The target is Enhancer of rudimentary homolog: MAQRHTIILIQPTTNRATRTFMDYESVPAAMDGICGQFEKRLKEANPNLRNITYDVSDLYKYIEALTDLSALVFDPAILAYAPFDRSWIKQQAFQRLKRLAKN

The starting binder is a 120-residue nanobody (VHH): ELQLVESGGGLVQAGGSLTVSCAASGRTISNMVVGWSRQAPGKERELVAGILLRGRIVYADTVKGRFTISRDNAKNTLYLQMNSLKPEDTAMYYCAAQDVDDIRNLKTYWGQGTQVTVSG

Structure prediction before any mutation:
């Protein structure tokens, strides 16, 4: 299956200068990227812990605290990006974490 | 309003080359997602090439290595250089642009198309 180029648009704080975007080769890769951003913040806040664990509810709190979060997913059939909101991103991130936990 | 007009289509022999152009007017396309799709009779429209966000360029596997997409921002024009043409490349070629400036109101514009016919 062809991979779908995914752009994550993020604004962590109310300062518009913090708005940026990151690109990924696929939706799963984008969800790994979002989770990785969260995990980086956990490590920075807890530098003495060897292993960081968290529940999906912790990830959701992080996502909800962002001033803005959305995704653009490229669909080659229409030669255009389709937009997805924070709620969709939370669902995709949960499914991604569920699959990784099953391994 | 953004308008897209394709040109440069025509009849060409297999193995030949052709450049199709897409002139944009009304708005600049330099920061838009742009590209080419094609539709052969009885088939669905398919991606040929695109210049996506962050400068990512994509090609359909069937044209990779033979076709080159480019954009001239000064002329507000998108190009498709087609080399080593095959009869299977025969199709109506459509230019498209997507304005992504307002994610809540994404808008895609299409041209009317230009016919490319490859004989032999």
């Amino acid at each position: 299956m062809a991979q779908r180029h995914t752009i994550i648009l993020i604004q962590p704080t109310t300062n518009r200068a913090t708005r940026t975007f990151m690109d990924y080769e696929s939706v799963p890769a984008a969800m790994d990227g979002i989770c990785g951003q969260f995990e980086k913040r956990l490590k920075e806040a807890n530098p003495n812990l060897r292993n960081i664990t968290y529940d999906v509810s912790d990830l959701y709190k992080y996502i909800e605290a962002l001033t803005d979060l959305s995704a653009l997913v490229f669909d080659p059939a229409i030669l255009a990006y389709a937009p997805f909101d924070r709620s969709w991103i939370k669902q995709q991130a949960f499914q991604r974490l569920k699959r990784l936990a099953k391994n | 309003e953004l308008q897209l007009v394709e040109s440069g289509g025509g009849l060409v022999q297999a193995g030949g080359s052709l450049t199709v152009s897409c002139a944009a007017s009304g708005r600049t396309i330099s920061n838009m997602v742009v590209g080419w799709s094609r539709q052969a009779p009885g088939k669905e429209r398919e991606l040929v090439a695109g210049i996506l966000l962050r400068g990512r360029i994509v090609y359909a596997d069937t044209v990779k290595g033979r076709f080159t997409i480019s954009r001239d921002n000064a002329k507000n024009t998108l190009y498709l250089q087609m080399n080593s043409l095959k009869p299977e490349d025969t199709a109506m070629y459509y230019c498209a642009a997507q304005d992504v400036d307002d994610i809540r109101n994404l808008k895609t514009y299409w041209g009317q198309g230009t016919q490319v016919t490859v004989s032999g």

The site lies mainly on the target's β-strands. It offers nonpolar side chains, including Ile7, Phe21, Leu72, Phe74, Leu79, Tyr81 and Pro83, along with His5 and the acidic Asp23 and Glu25. The binder meets it through its three CDR loops and framework residues Leu47 and Trp110. Numbering is sequential along each chain and follows no antibody scheme. All structures and binding effects described here are computed, not measured. Each step mutates the reference, meaning the best design so far.

In step 1, Arg56Trp+Leu106Asn seems to hurt predicted binding severely. In CDR2, Arg56 forms a salt bridge with target Glu25 and rests against target His5; tryptophan touches both but has no charge to pair. In CDR3, polar Asn106 gives up the leucine's contact with target Pro83. The binder also shifts, gaining some nonpolar contacts but losing the backbone hydrogen bond from its Leu53 to target Tyr81.

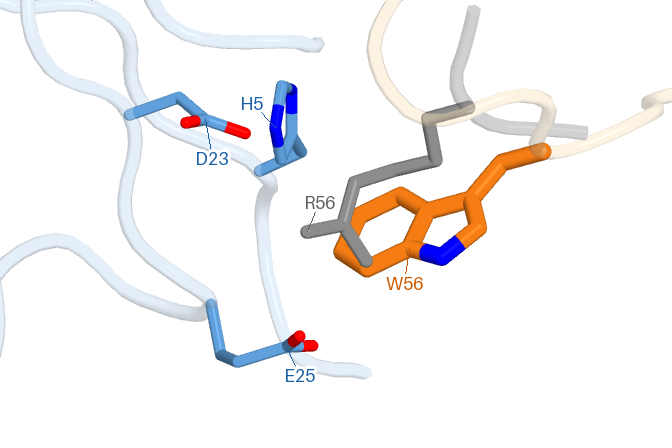
Arg56Trp beside target His5, Asp23 and Glu25, with the old side chain in gray, the new one in orange and target residues in blue. Dashes in these pictures mark polar contacts in a single prediction; the discussion ignores those that don't recur across predictions.

Step 2 is Leu52Ile+Leu53Ile+Gln98Leu, which is expected to worsen binding greatly. The two CDR2 leucines together cover target Ile7, Phe74 and Tyr81, while binder Gln98 hydrogen-bonds to the Tyr81 backbone. The variant has no reliable modelled pose. Isoleucine's branch near the backbone may fit poorly, and a leucine side chain cannot supply glutamine's hydrogen bond.

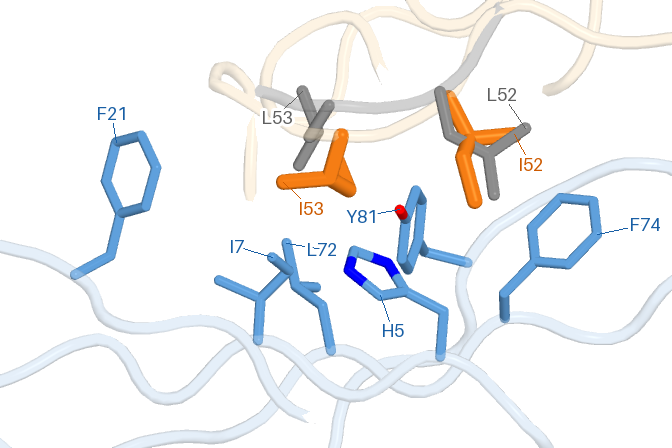
Leu53Ile and Leu52Ile, overlaid on the reference pose, near target Ile7, Phe74 and Tyr81.

Introducing Leu53Phe+Arg54Tyr+Arg56Gly in step 3 is predicted to lower binding sharply. The arginines pair with target Asp23 and Glu25, so both salt bridges are forfeited while a bulkier residue is placed by target Ile7 and Tyr81. Either change could explain why the variant cannot be placed with confidence.

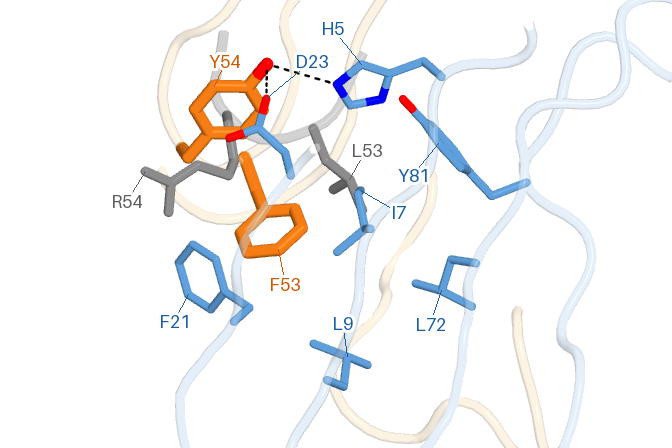
Arg54Tyr and Leu53Phe near target Ile7, Phe21, Asp23 and Tyr81.

In step 4, the Arg56Lys+Gln98Val+Leu106Ile variant's computed grip is much looser than before, and its pose is uncertain. Lysine preserves the charge facing target Glu25, and isoleucine the nonpolar character facing target Pro83. The likeliest cause is therefore Gln98Val, which removes the amide that bonds to target Tyr81, although it is not tested alone.

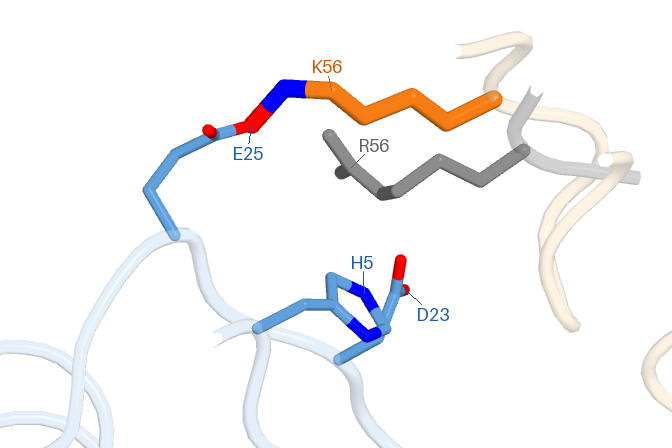
Arg56Lys with target His5, Asp23 and Glu25.

Judged against the reference, Gly35Asp+Leu52Tyr in step 5 confers greatly diminished predicted binding. No dependable pose emerges. Binder Gly35 only grazes target Leu79, so aspartate would bring a charge near a nonpolar side chain. Tyrosine may also be too large for the leucine's place against target Phe74 and Tyr81.

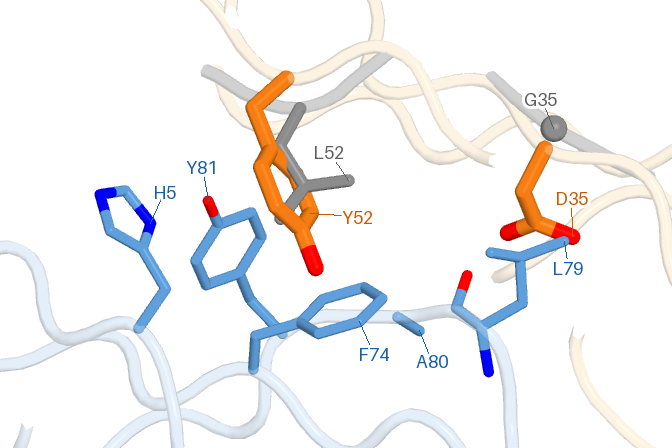
Leu52Tyr and Gly35Asp, overlaid on the reference pose, near target Phe74, Leu79 and Tyr81.

In step 6, Arg56Tyr+Val58Ile+Ile103Trp seems to hurt modelled binding. Binder Ile58 gains a contact with target Phe74, and position 103 exchanges target Leu72 and Pro83 for Leu9 and Ser70. Binder Tyr56 stays against target His5 but lacks the salt bridge to Glu25, a loss that the new packing may not repay.

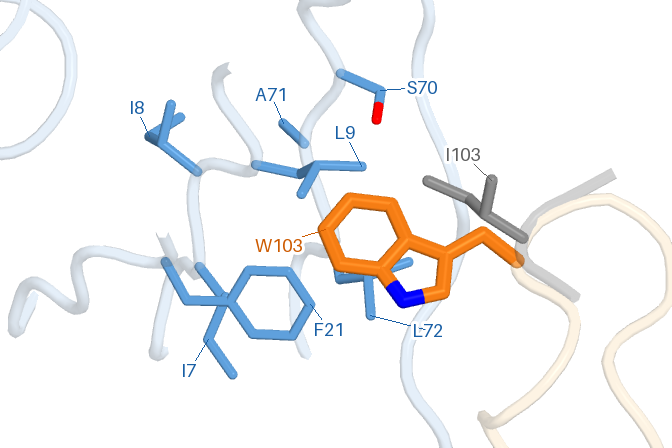
Ile103Trp among target Leu9, Phe21, Ser70 and Leu72.

Step 7 is Leu52Ala+Arg56Leu, which is expected to weaken binding markedly. Alanine removes most of the side chain lying on target Phe74 and Tyr81, and leucine removes the charge paired with target Glu25. The model settles on no clear arrangement, and both losses plausibly contribute.

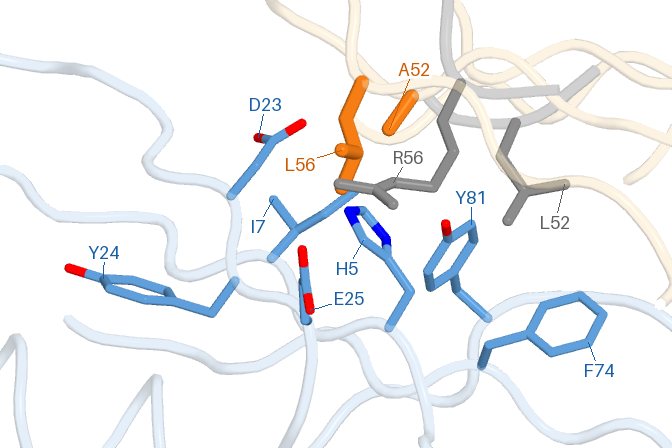
Arg56Leu and Leu52Ala near target His5, Glu25, Phe74 and Tyr81.

Introducing Val58Ile+Asp99Glu+Ile103Trp in step 8 leaves predicted binding about the same, and the starting design remains the reference. Binder Ile58 again reaches target Phe74, and the tryptophan lies on target Ile7, Leu9 and Leu72. Neither acid at position 99 makes a lasting contact. Since step 6 shares two of these mutations, the comparison points to Arg56Tyr as the probable liability there.

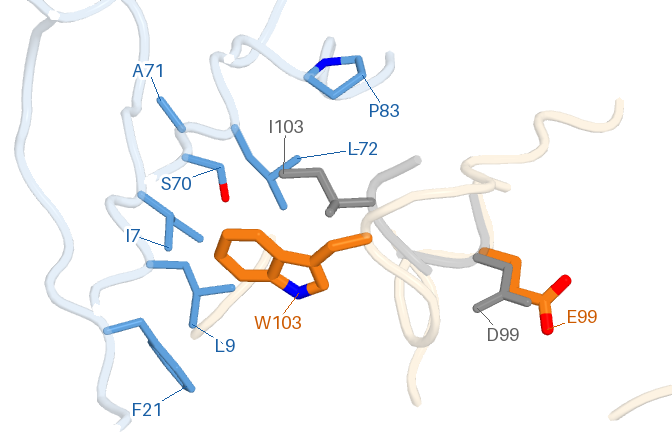
Ile103Trp and Asp99Glu, with target Ile7, Leu9, Leu72 and Pro83.

In step 9, the Arg54Phe+Arg56Lys+Arg104His variant's modelled grip is tighter than before. Binder Phe54 gives up the salt bridge to target Asp23 but still lies against Phe21 and Asp23, and now reaches target Ile7. An aromatic ring may suit this partly nonpolar patch better than a charged group. Binder Lys56 keeps the salt bridge to target Glu25, and position 104 has no persistent contact before or after. All three mutations enter the reference, their separate contributions unresolved.

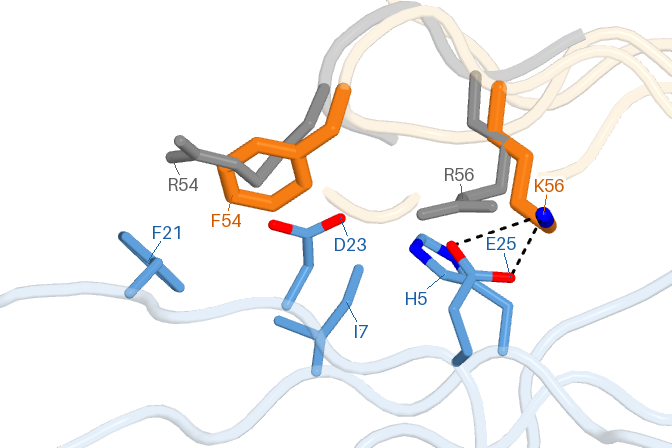
Arg54Phe and Arg56Lys with target His5, Ile7, Phe21, Asp23 and Glu25.

Compared with this reference, Lys56Arg+His104Val+Thr108Phe in step 10 gives far weaker predicted binding. Arginine retains the salt bridge to target Glu25, and position 104 still has no regular partner. Binder Thr108 only brushes target Ile78 and Ala80, whereas phenylalanine presses on Ala80, and framework Trp110 loses target Leu79. The larger ring may disturb this neighboring packing.

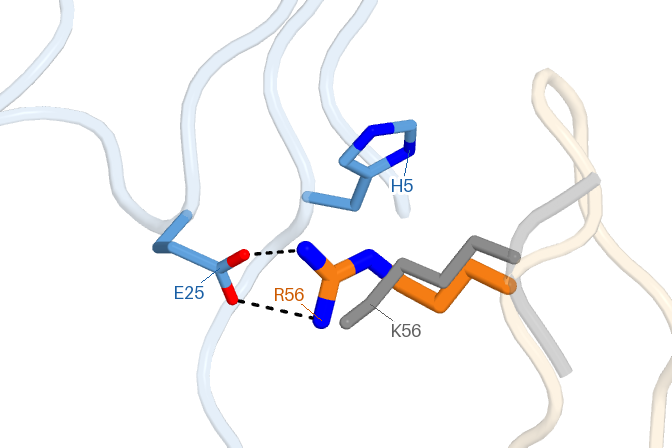
Lys56Arg beside target His5 and Glu25.

In step 11, Phe54Lys+Ala96Ile appears to hurt computed binding badly. Lysine stays near target Phe21 and Asp23 but loses Ile7 and gains no salt bridge. Isoleucine touches target Leu79 as alanine does, while framework Leu47 loses target Pro76. Both the missing ring and the extra bulk at position 96 are possible causes.

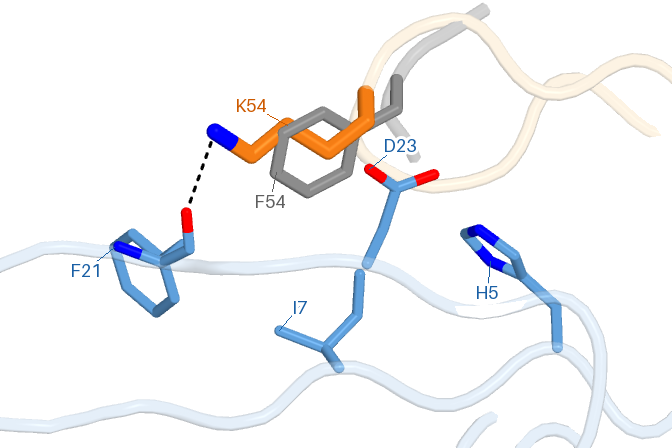
Phe54Lys with target His5, Ile7, Phe21 and Asp23.

Step 12 is Phe54Ile+Lys56Glu, which is predicted to worsen binding greatly. The pose is unresolved, but glutamate would set a negative charge opposite target Glu25, probably turning attraction into repulsion. Isoleucine also lacks the broad ring that spans target Ile7, Phe21 and Asp23.

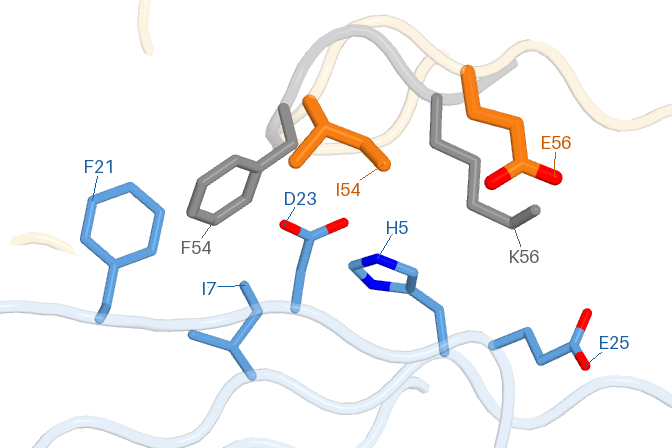
Phe54Ile and Lys56Glu near target Ile7, Phe21, Asp23 and Glu25.

Introducing Val33Thr+Leu53Tyr+Leu106Val in step 13 is expected to lower binding steeply, and yields no trustworthy pose. Binder Val33 and Leu53 both lean on target Tyr81, so their replacements would bring hydroxyl groups, and at position 53 more bulk, into nonpolar packing. The shorter Val106 may also reach target Pro83 less well.

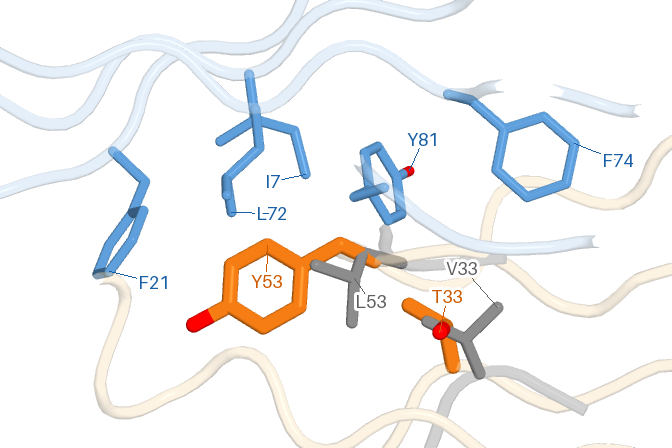
Leu53Tyr and Val33Thr near target Ile7, Phe74 and Tyr81.

In step 14, the Leu52Phe+Tyr59Ala+Ile103Leu variant's predicted hold is far looser than before. Each mutated position keeps its target partners: His5, Phe74 and Tyr81 for 52, a glancing touch on Met1 for 59, and Leu72 for 103. Elsewhere, binder Arg45 and Val100 gain contacts, but binder Leu47 leaves target Pro76 and Leu79, and binder Leu53 loses its backbone hydrogen bond to Tyr81. The larger Phe52 may push these neighbors out of position.

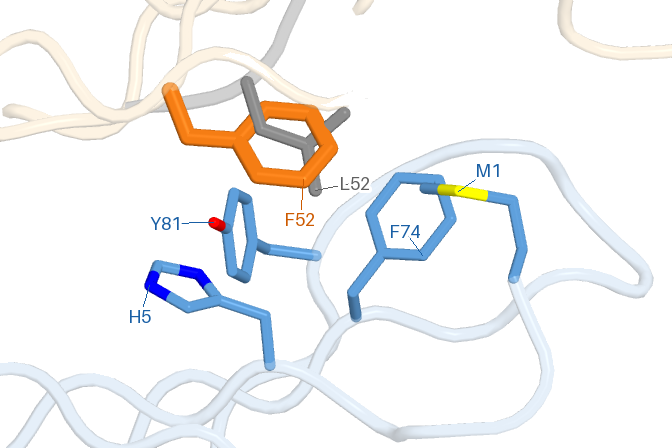
Leu52Phe with target Met1, His5, Phe74 and Tyr81.

Judged against the reference, Gly35Thr+Lys56Phe+Ile103Val in step 15 confers diminished computed binding. Binder Thr35, Ser37 and Val103 gain contacts with target Phe74, Leu79 and Leu9, respectively. Binder Phe56 touches target His5 and Glu25 but forms no salt bridge, again suggesting that added packing does not readily replace this charge pair.

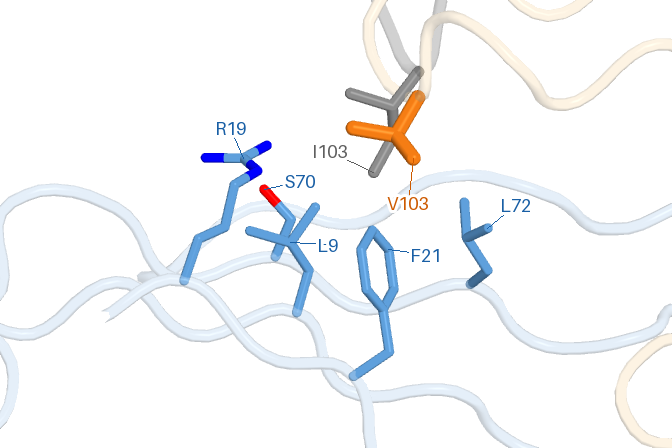
Ile103Val among target Leu9, Phe21 and Leu72.

In step 16, Leu52Ile+Phe54Tyr seems to matter little for predicted binding, and neither mutation is kept. Isoleucine retains the leucine's contacts with target His5, Phe74 and Tyr81. Tyrosine holds target Ile7 and Asp23 while trading Phe21 for His5. Both substitutions appear tolerable here, which suggests that their companion mutations account for the losses in steps 2 and 3.

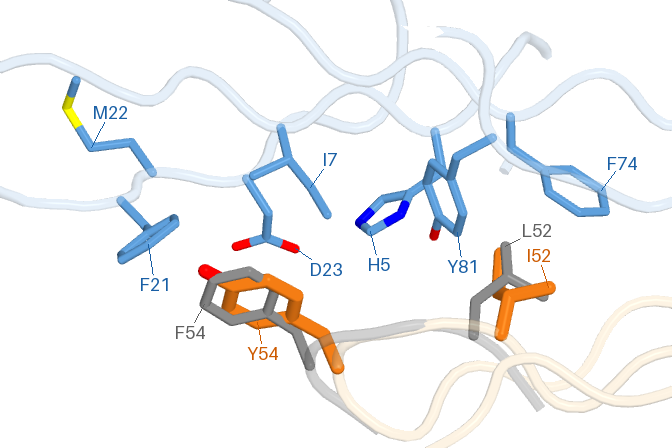
Phe54Tyr and Leu52Ile near target His5, Ile7, Asp23, Phe74 and Tyr81.

Step 17 is Val100Thr+Ile103Val+Leu106Pro, which is expected to improve binding. Binder Thr100 meets target Leu72, where valine has no stable contact. Binder Val103, though smaller than isoleucine, adds target Leu9 and Phe21 to Leu72, and the proline keeps target Pro83. In addition, binder His104 now hydrogen-bonds to target Asp68, and binder Phe54 reaches target Met22. Proline restricts the backbone and may help CDR3 settle onto the strands, but no single mutation can be credited. All three are carried forward.

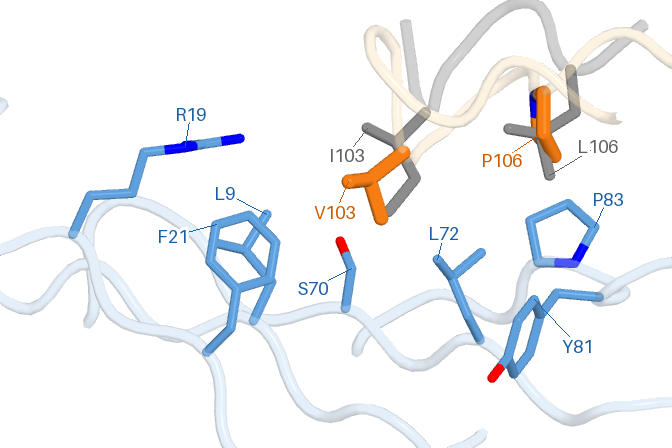
Ile103Val and Leu106Pro with target Leu9, Phe21, Leu72 and Pro83.

Introducing Asp101Ser+Thr108Ser in step 18 raises predicted binding, and the variant becomes the reference. Position 101 makes no consistent contact in either form, and serine at 108 skims target Ala80 just as threonine does. The contacts do not explain the gain.

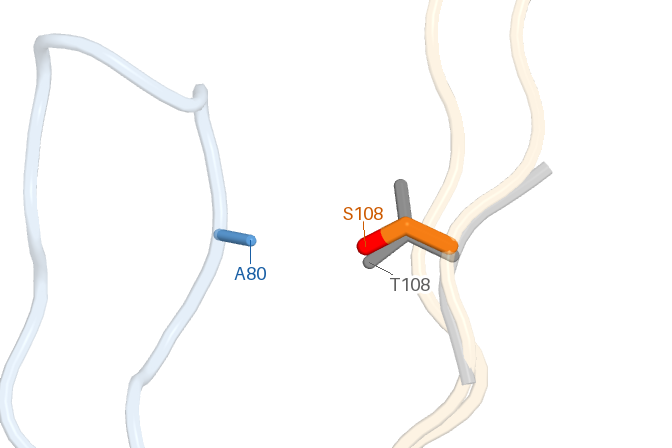
Thr108Ser beside target Ala80.

In step 19, the Gln98Tyr+Val103Lys variant's computed grip is much looser than before, and no convincing pose is found. Tyrosine replaces the amide that bonds to the backbone of target Tyr81, while lysine would put a charge among target Leu9, Phe21 and Leu72. Either change could be costly.

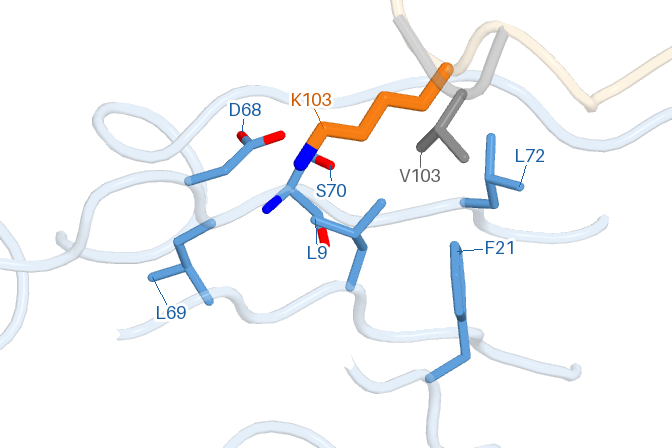
Val103Lys, overlaid on the reference pose, near target Leu9, Phe21 and Leu72.

The best design overall comes from step 18 and carries Arg54Phe+Arg56Lys+Val100Thr+Asp101Ser+Ile103Val+Arg104His+Leu106Pro+Thr108Ser. It is predicted to bind far better than the starting design, and its interface is modelled with confidence.

Its sequence is: ELQLVESGGGLVQAGGSLTVSCAASGRTISNMVVGWSRQAPGKERELVAGILLFGKIVYADTVKGRFTISRDNAKNTLYLQMNSLKPEDTAMYYCAAQDTSDVHNPKSYWGQGTQVTVSG

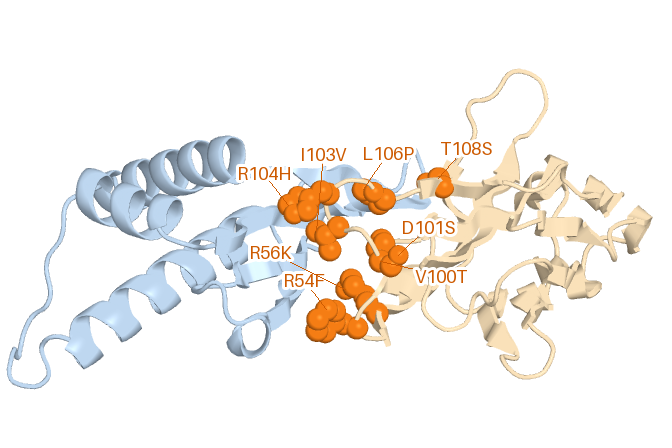
The whole final complex, with the target in pale blue, the binder in pale orange and side chains that differ from the start as orange spheres.

The predictions favor a binder that surrounds target Tyr81. Binder Val33, Leu52 and Leu53 supply aliphatic packing, while Gln98 and the Leu53 backbone supply hydrogen bonds. Framework Leu47 and Trp110 cover nearby target Leu79. In CDR2, they favor an aromatic ring at position 54 by target Ile7 and Phe21, and a positive charge at 56 opposite target Glu25. In CDR3, the preferred combination places Thr100 on target Leu72, nonpolar Val103 among target Leu9, Phe21 and Leu72, His104 by target Asp68 and Pro106 on target Pro83, with serines at 101 and 108.

The predictions disfavor variants that replace binder Gln98 or Leu53, remove the positive charge at 56, put alanine or an aromatic ring at 52, add charge at 35 or 103, or add bulk at 96 or 108. Because every step changes several residues, these preferences are inferred from combinations. Across them, added contacts do not rescue predicted binding when the salt bridge to target Glu25 or a hydrogen bond to target Tyr81 is lost.